# Tuning an antibody against a Bradyrhizobium transposase domain

Target, the transposase InsH N-terminal domain-containing protein from Bradyrhizobium: MVRQGLCHEPLLQAISDFLDDQKDIIDQVRGDLTRGLKKAETGRSGLTPQQVLRSLVLMRVKNWNYRELRERIADGCTLRQFTDFYCLPVSRHDAFHRGFNRLTPERLKEINDLVVRAAVELGLEDG

Starting antibody Fv, with VH and VL each numbered sequentially: VH: EVQLVESGGGLIQPGGSLRLSCAASGLTYYNPPMSWVRQAPGKGLEWVSVIELFFKTEYADSVKGRFTISRDNSKNTLYLQMNSLRAEDTAVYYCARDDGESYSWGQGTLVTVSS VL: DIQMTQSPSSLSASVGDRVTITCQASQDVDDELNWYQQKPGKAPKLLIYDATNLQTGVPSRFSGSGSGTDFTFTISSLQPEDIATYYCQQLYDTPYTFGQGTRLEIK

A model of the two together, with the target as the first chain:
């Protein structure tokens, strides 16, 4: 469900609703982002697990490169909401690279499969 | 430090085909954008093609329809299939990898298209 | 397509000189511009990414500035090992075009 005054397109809304219910995938993303880090090395350096996951989903849905992704999120209220940036400064594209570099191939496949399943359920494509 | 090693270059006649490979060394957990860039003898750098995350591909107009970029994530290898080669395709072909804070280049492999 | 116009096309300077190379994009590319050094017979090497950021391991005499359409690359005190051809590249939109290059020689 979207808040009053803001709507995502149907595919993004379906994915957002699904992700709101999925604790396991967000915990797995968090694990990827923190793998091998010492306590002294953990800190502010990039995107949150929600921002990484949702930005990558958006990138896959829109077929954008890293630079298009950053620009579109920065310019749009609905995309800021979708990617969990809201009113916060949108990170530079090197932060997107750092976050995405931490994900395993298995995680990338899982995220792609999630997008495909959502599109099939809405009748937008055959998987 | 990521190392990129191109191979598959050589001498070919016009109209022929050739497949270039670029092997990436080192441990990687994802496959960032990778590109082919070429340099004709005595000339500047010319972007040829890119493959983005989720296999989105783009090509220079001069090679579109003749060249195909692909990658095998399990082998950490980038490919460039070159068909219908022309004399103007003669160049050193480099692969490059965009990690955001770094842009790594291979050593290049020479493709010569000549009768 | 975004055209990148690089100036000058060639340049001779003495050791210790300040060297400036410019790159102009035909449309706004934000800060999505890299500078590369290519020595004779070698692959290009990244010096500056995103217009202003010095790549790790690159000497501090190299710097970049600008955004939008006008970009500048500077060597604050030219060294003999800086003989090379220098290229800019925009990475804002495909085709990811390069400038024509600037050949730098030492007098």
């Amino acid at each position: 469900m979207v808040r009053q005054g803001l709507c995502h397109e149907p595919l993004l809304q379906a994915i957002s609703d699904f992700l709101d219910d999925q604790k396991d995938i967000i915990d797995q993303v968090r694990g990827d982002l923190t793998r091998g880090l010492k306590k002294a090395e953990t800190g502010r350096s990039g995107l949150t697990p929600q921002q990484v996951l949702r930005s990558l989903v958006l990138m896959r849905v829109k077929n954008w490169n890293y630079r298009e992704l950053r620009e579109r999120i920065a310019d749009g209220c609905t995309l800021r909401q979708f990617t969990d940036f809201y009113c916060l400064p949108v990170s530079r594209h090197d932060a997107f690279h750092r976050g995405f570099n931490r994900l395993t191939p298995e995680r990338l496949k899982e995220i792609n499969d999630l997008v495909v399943r959502a599109a099939v359920e809405l009748g937008l494509e055959d998987g | 430090e990521v190392q990129l090693v191109e191979s598959g270059g050589g001498l070919i006649q016009p109209g022929g085909s050739l497949r270039l490979s670029c092997a990436a060394s080192g441990l990687t957990y994802y496959n960032p954008p990778m590109s082919w860039v070429r340099q004709a003898p005595g000339k500047g750098l010319e972007w040829v093609s890119v493959i983005e995350l989720f296999f989105k591909t783009e090509y220079a107009d001069s090679v579109k329809g003749r060249f195909t970029i692909s990658r095998d994530n399990s082998k950490n290898t980038l490919y460039l299939q070159m068909n219908s080669l022309r004399a103007e395709d003669t160049a050193v072909y480099y692969c490059a990898r965009d990690d955001g804070e770094s842009y790594s280049w291979g050593q290049g492999t020479l493709v010569t298209v000549s009768s | 397509d975004i055209q990148m116009t690089q100036s000058p096309s060639s340049l001779s300077a003495s050791v210790g000189d300040r060297v400036t190379i410019t790159c102009q994009a035909s449309q706004d590319v934000d800060d999505e511009l890299n500078w590369y050094q290519q020595k004779p017979g070698k692959a290009p090497k990244l010096l500056i990414y995103d217009a202003t950021n010095l790549q790790t391991g690159v000497p501090s005499r190299f710097s970049g500035s600008g955004s939008g359409t006008d970009f500048t690359f500077t060597i604050s005190s030219l060294q003999p090992e800086d003989i090379a051809t220098y290229y800019c590249q925009q990475l804002y939109d495909t085709p990811y075009t390069f400038g024509q290059g600037t050949r730098l020689e030492i007098k």

All structures and binding effects here are computed, not observed.

## Step 1: VH Gly100 to Met, VL Leu91 to Asn

VH Gly100 grazes target Asp94 and His97, while VL Leu91 has no stable contact. Is this variant a stronger binder?

Prediction: No, it's weaker, so the starting design remains the current lead.

No reliable pose emerges. Methionine may crowd a space that suits glycine, though either mutation could be responsible.

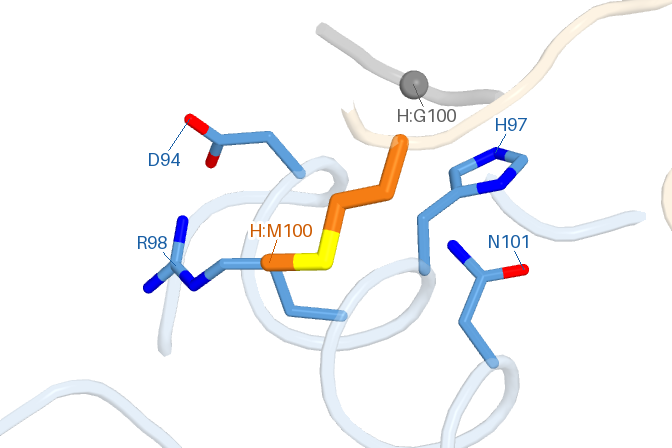
VH Gly100 to Met, overlaid on the earlier pose near target Asp94 and His97, with the old side chain gray, the new orange and the target blue. Only one of the repeated predictions is pictured each time, with dashes for its possible hydrogen bonds; the description keeps to bonds found in a majority of the models.

## Step 2: VH Asn31 to Tyr, VH Phe54 to Gly

VH Asn31 has no lasting contact, and VH Phe54 rests on target Leu56 and Arg60. After these mutations, does the antibody bind more or less avidly?

Prediction: Less avidly, it seems, and both are dropped.

The pose is uncertain, but losing the ring plausibly costs hydrophobic packing.

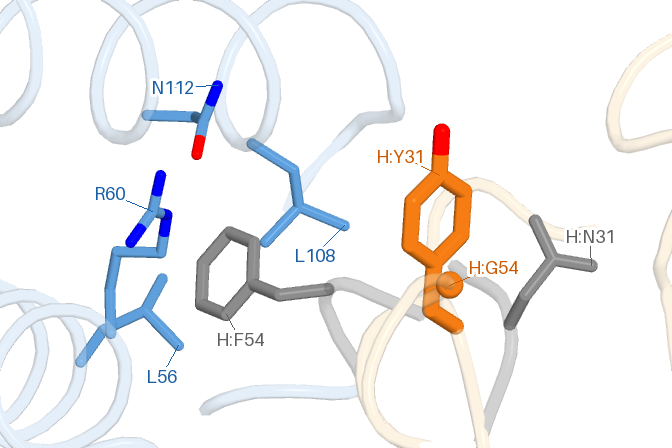
VH Phe54 to Gly and Asn31 to Tyr, overlaid on the earlier pose near target Leu56, Arg60 and Leu108.

## Step 3: VH Tyr29 to Lys, VL Asn53 to Lys

VH Tyr29 lies against target Arg35, and VL Asn53 brushes target Arg92. Do two lysines leave binding intact?

Prediction: No, they impair it, and neither is kept.

The model cannot place this variant confidently. Both positions neighbor arginines, so repulsion is a reasonable guess.

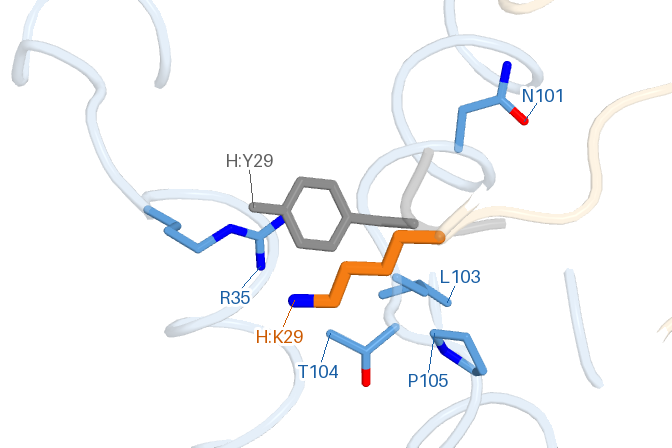
VH Tyr29 to Lys, with target Arg35 and Asn101.

## Step 4: VH Phe54 to Trp, VH Lys56 to Arg

VH Phe54 contacts target Leu56 and Arg60. VH Lys56 hydrogen-bonds to the backbone of target Asn63 and forms a salt bridge with Glu68. Would you say the variant attaches better than before?

Prediction: Yes, it attaches better and becomes the current lead.

The pose shifts, and VH Trp54 also reaches target Met59, Leu108 and Asn112. VH Arg56 bonds to target Asn63 but lacks the salt bridge. Broader packing may help, though neither mutation is tested alone.

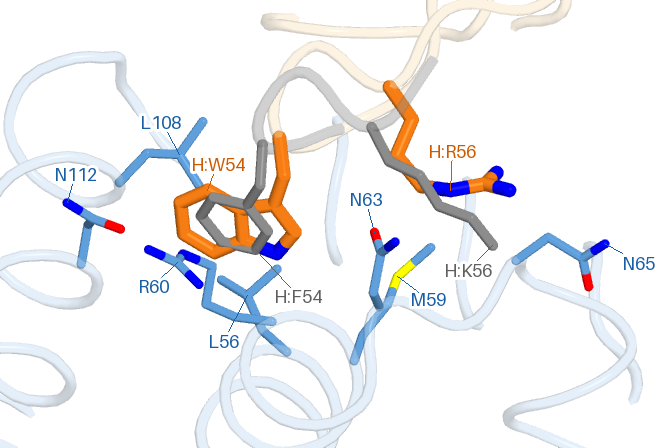
VH Phe54 to Trp and Lys56 to Arg, with target Leu56, Met59, Arg60 and Asn63.

## Step 5: VH Asp98 to Ser, VL Glu32 to Asp

VH Asp98 skims target His97 and Asn101, and VL Glu32 hydrogen-bonds to target His93. Does this pair make a stronger binder?

Prediction: No, it binds about as well, and the current lead stands.

VH Ser98 stays peripheral, and the shorter VL Asp32 loses the hydrogen bond, which suggests that bond contributes little.

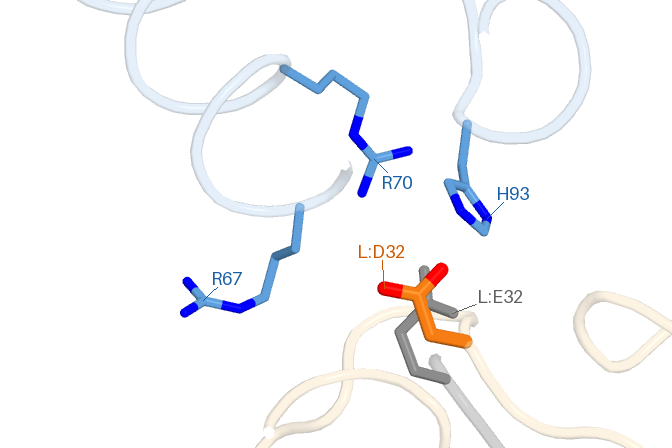
VL Glu32 to Asp, with target Arg67, Arg70 and His93.

## Step 6: VH Arg56 to Asn, VH Asp99 to Asn

VH Arg56 bonds to and leans on target Asn63, while VH Asp99 lightly touches target Arg98 and Asn101. With two asparagines, is binding more or less avid?

Prediction: Far less avid, it seems, so both are discarded.

There is no trustworthy pose. Asparagine may be too short at VH 56, or VH 99 may need its charge near target Arg98.

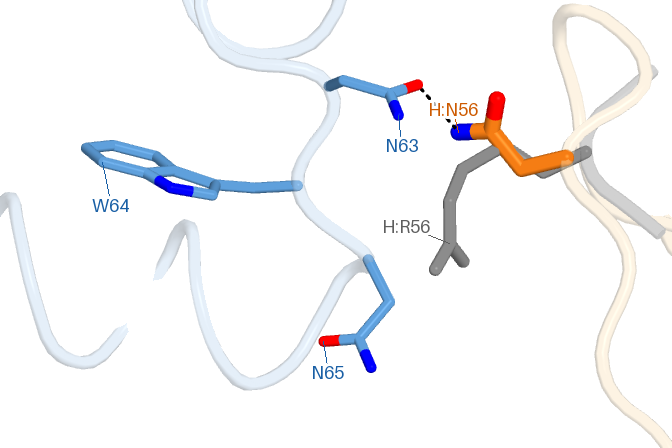
VH Arg56 to Asn, with target Asn63, Trp64 and Asn65.

## Step 7: VH Glu101 to Asp, VL Glu32 to Tyr

VH Glu101 forms a salt bridge with target Arg98, and VL Glu32 bonds to target His93. Does binding survive these mutations?

Prediction: Yes, and it improves greatly, making this the current lead.

VL Tyr32 spreads across target Arg67, Glu71 and His93. VH Asp101 loses its bridge and sits near the like-charged target Asp94, while VH Arg56 and Asp98 gain bridges to target Glu68 and Arg67. The ring's broad packing is a plausible cause, but it is not isolated.

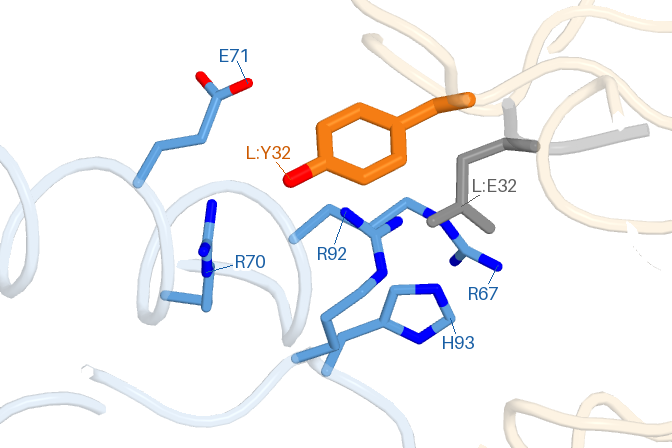
VL Glu32 to Tyr, with target Arg67, Glu71 and His93.

## Step 8: VH Leu53 to Ile, VH Arg56 to Lys

VH Leu53 nestles among target Leu56, Met59, Tyr66 and Phe100, and VH Arg56 engages target Asn63 and Glu68. Do you expect the variant to attach better?

Prediction: No, about as before, and it is set aside.

VH Ile53 retains target Met59 and Phe100, and VH Lys56 keeps the backbone hydrogen bond and salt bridge. Similar chemistry apparently suffices.

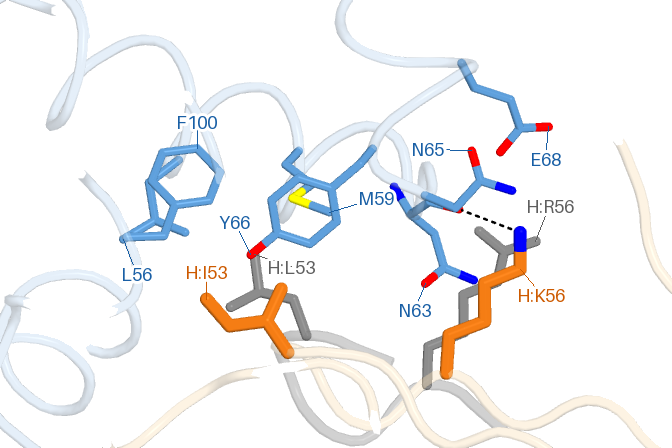
VH Leu53 to Ile and Arg56 to Lys, with target Met59, Asn63, Glu68 and Phe100.

## Step 9: VH Tyr29 to Trp, VH Pro32 to Met

VH Tyr29 sits against target Arg35, and VH Pro32 just reaches target Asn101. Is the bulkier variant a stronger binder?

Prediction: No, it binds about equally, so the current lead is unchanged.

VH Met32 settles on target His97 and Asn101, but VH Trp29 leaves target Arg35, and VH Arg56 loses its bridge. Gains and losses may cancel.

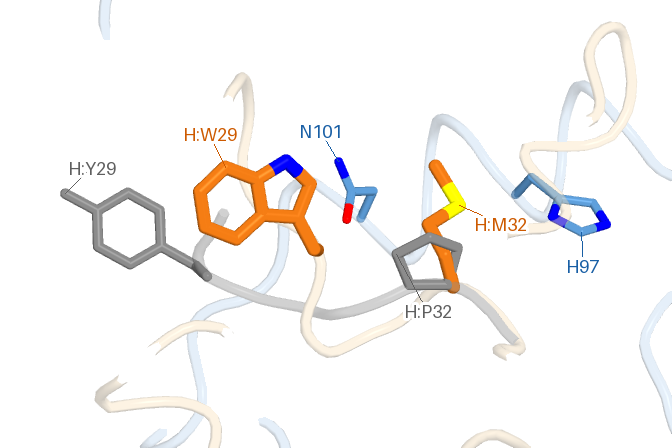
VH Tyr29 to Trp and Pro32 to Met near target His97 and Asn101, with the old binder overlaid on the new pose.

## Step 10: VH Pro33 to Ile, VL Asp50 to Leu

VH Pro33 contacts target Tyr66 and His97. VL Asp50 pairs with target Arg92 and hydrogen-bonds to His93. Does the antibody now bind more or less avidly?

Prediction: Apparently neither, and the mutations are not kept.

VH Ile33 preserves proline's contacts, while VL Leu50 only packs against target His93. The lost polar bonds may be dispensable, or offset by new contacts from VH Tyr29 and Tyr30.

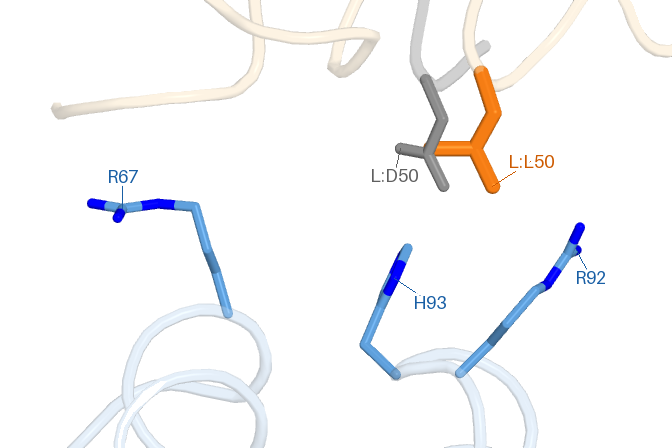
VL Asp50 to Leu, with target Arg92 and His93.

## Step 11: VH Glu52 to Gln, VH Trp54 to Phe

VH Glu52 grazes target Asn65. VH Trp54 covers target Leu56, Met59, Arg60, Leu108, Ile111 and Asn112. Do these mutations leave binding intact?

Prediction: Yes, and they improve it, giving a new current lead.

VH Phe54 keeps only target Leu56, Met59 and Arg60, so tryptophan's reach seems unnecessary. VH Gln52 still grazes target Asn65, and VL Tyr92 gains a hold on target Arg67. The contacts do not clearly explain the gain.

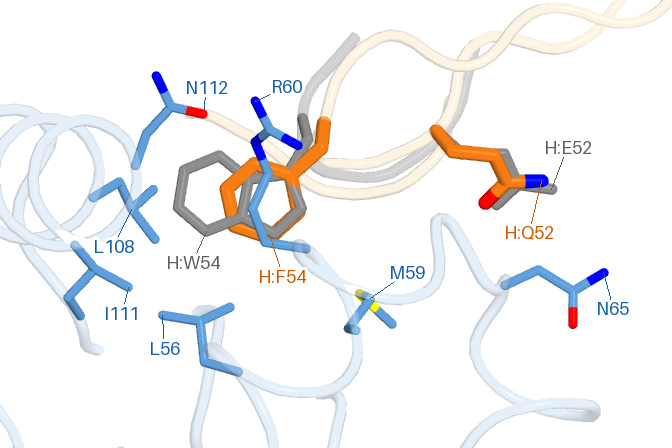
VH Trp54 to Phe and Glu52 to Gln, with target Leu56, Met59, Arg60 and Asn65.

## Step 12: VH Pro33 to Gln, VH Leu53 to Ala

VH Pro33 rests on target Tyr66 and His97, and VH Leu53 on target Met59. Would you say this variant attaches better?

Prediction: No, it attaches far less well and is dropped.

VH Gln33 trades its packing for a backbone hydrogen bond to target His97, and VH Ala53 hardly reaches the target. Since isoleucine is tolerated at each position, lost hydrophobic contact is the likely cost.

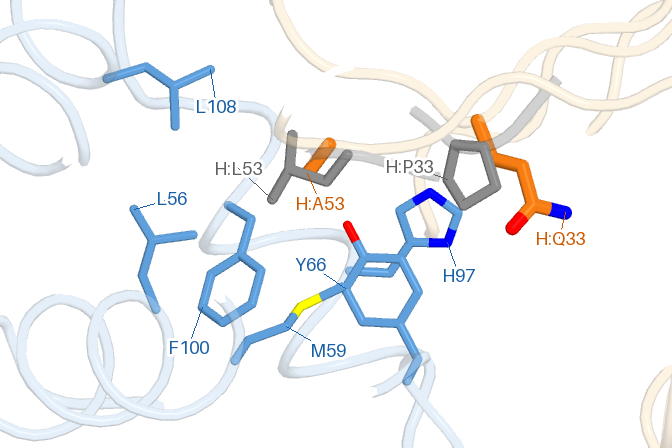
VH Leu53 to Ala and Pro33 to Gln, with target Met59, Tyr66 and His97.

## Step 13: VH Asp99 to Asn, VL Tyr32 to Arg

VH Asp99 hydrogen-bonds to target Asn101, and VL Tyr32 lies against target Arg67 and His93. Is the resulting variant a stronger binder?

Prediction: No, it's much weaker, and the current lead holds.

VH Asn99 loses its bond. VL Arg32 bonds to target His93 but leaves Arg67, which may repel it. VH Asn99 also features in the large loss of step 6, though never alone.

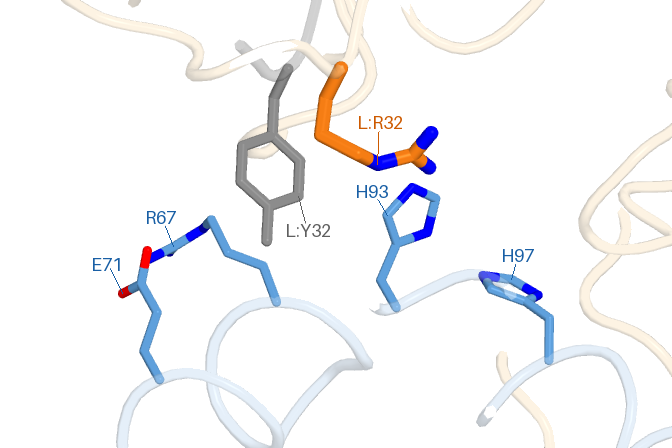
VL Tyr32 to Arg, with target Arg67, Glu71 and His93.

## Step 14: VL Asp50 to Glu, VL Tyr92 to Asp

VL Asp50 engages target Arg92 and His93. VL Tyr92 leans on target Arg67 and bonds to it through the backbone. Is binding more or less avid afterward?

Prediction: Much less avid, it seems, so neither mutation stays.

No dependable pose is found. Because VL 50 tolerates leucine, suspicion leans toward VL Asp92, which removes a ring and may put negative charge near target Glu71.

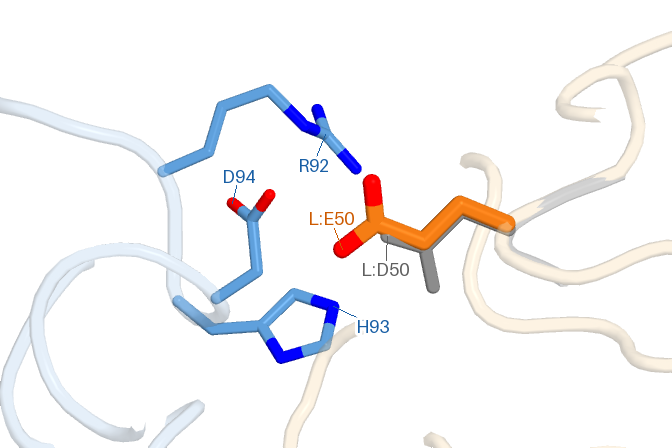
VL Asp50 to Glu, overlaid on the earlier pose near target Arg92, His93 and Asp94.

## Step 15: VH Phe54 to Gly, VH Arg56 to Lys

VH Phe54 contacts target Leu56, Met59 and Arg60, while VH Arg56 holds target Asn63 and Glu68. Does binding come through intact?

Prediction: No, it is severely impaired, and the variant is discarded.

The pose is unresolved. Lysine is tolerated in step 8, so the missing ring is the likelier cause, echoing step 2.

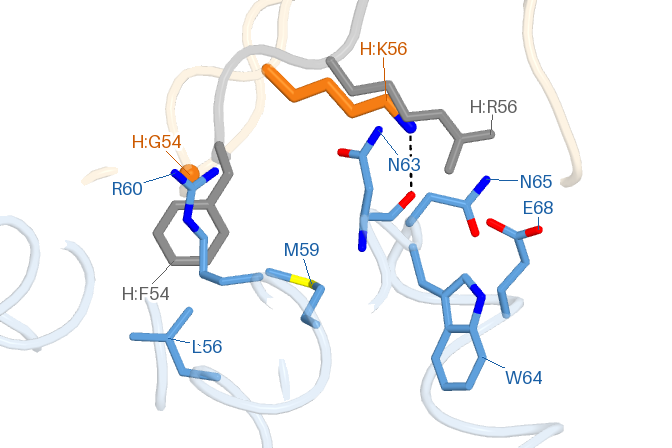
VH Arg56 to Lys and Phe54 to Gly, with target Leu56, Met59, Arg60, Asn63 and Glu68.

## Step 16: VL Tyr92 to Arg, VL Asp93 to Pro

Both old residues hold target Arg67, VL Tyr92 by packing and a backbone hydrogen bond, VL Asp93 by a salt bridge. Do you expect better attachment?

Prediction: No, it attaches less well, and the current lead stays.

VL Arg92 pairs with target Glu71, and VL Pro93 makes no stable contact. The new bridge probably cannot repay releasing target Arg67.

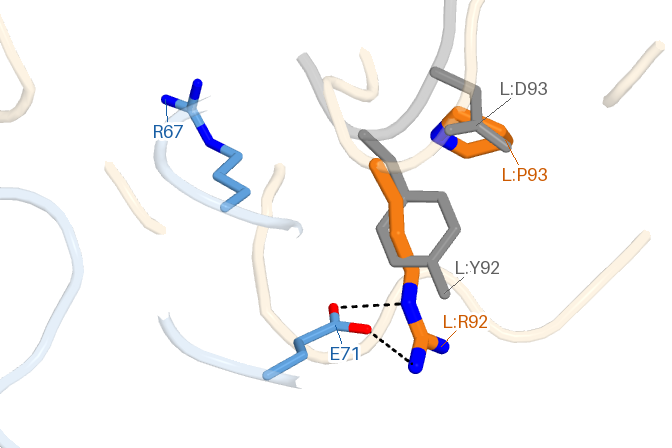
VL Tyr92 to Arg and Asp93 to Pro, with target Arg67 and Glu71.

## The resulting design

The best design comes from step 11 and carries VH Glu52 to Gln, Lys56 to Arg and Glu101 to Asp, plus VL Glu32 to Tyr. It is predicted to bind far better than the start, with a confidently modelled interface.

Final sequence: VH: EVQLVESGGGLIQPGGSLRLSCAASGLTYYNPPMSWVRQAPGKGLEWVSVIQLFFRTEYADSVKGRFTISRDNSKNTLYLQMNSLRAEDTAVYYCARDDGDSYSWGQGTLVTVSS VL: DIQMTQSPSSLSASVGDRVTITCQASQDVDDYLNWYQQKPGKAPKLLIYDATNLQTGVPSRFSGSGSGTDFTFTISSLQPEDIATYYCQQLYDTPYTFGQGTRLEIK

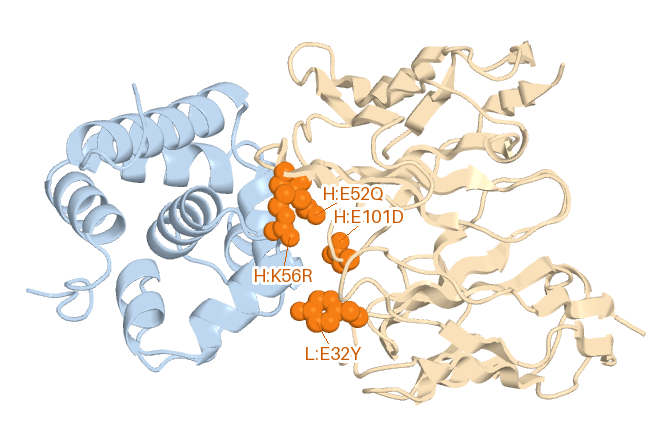
The final complex, with the target pale blue, the binder pale orange and side chains that differ from the start as orange spheres.

## What this target wants

Mutations come in pairs, so each preference is an inference. The predictions favor an aromatic ring at VH 54 against target Leu56, Met59 and Arg60, and hydrophobic side chains at VH 53 on target Met59 and VH 33 on target Tyr66 and His97. VH 56 suits a long, positive side chain that reaches target Asn63 and Glu68.

They also favor tyrosines at VL 32 and 92 around target Arg67, with the former covering His93 too. Aspartates complete the modelled interface: VH 99 meets target Asn101, VH 101 meets target Arg98, VL 93 meets target Arg67, and VL 31 and the more replaceable VL 50 meet target Arg92.

The predictions argue against shrinking VH 53, 54 or 56, making VH 33 polar, neutralizing VH 99, swapping either VL tyrosine for a charged residue, or adding positive charge beside the target's arginines.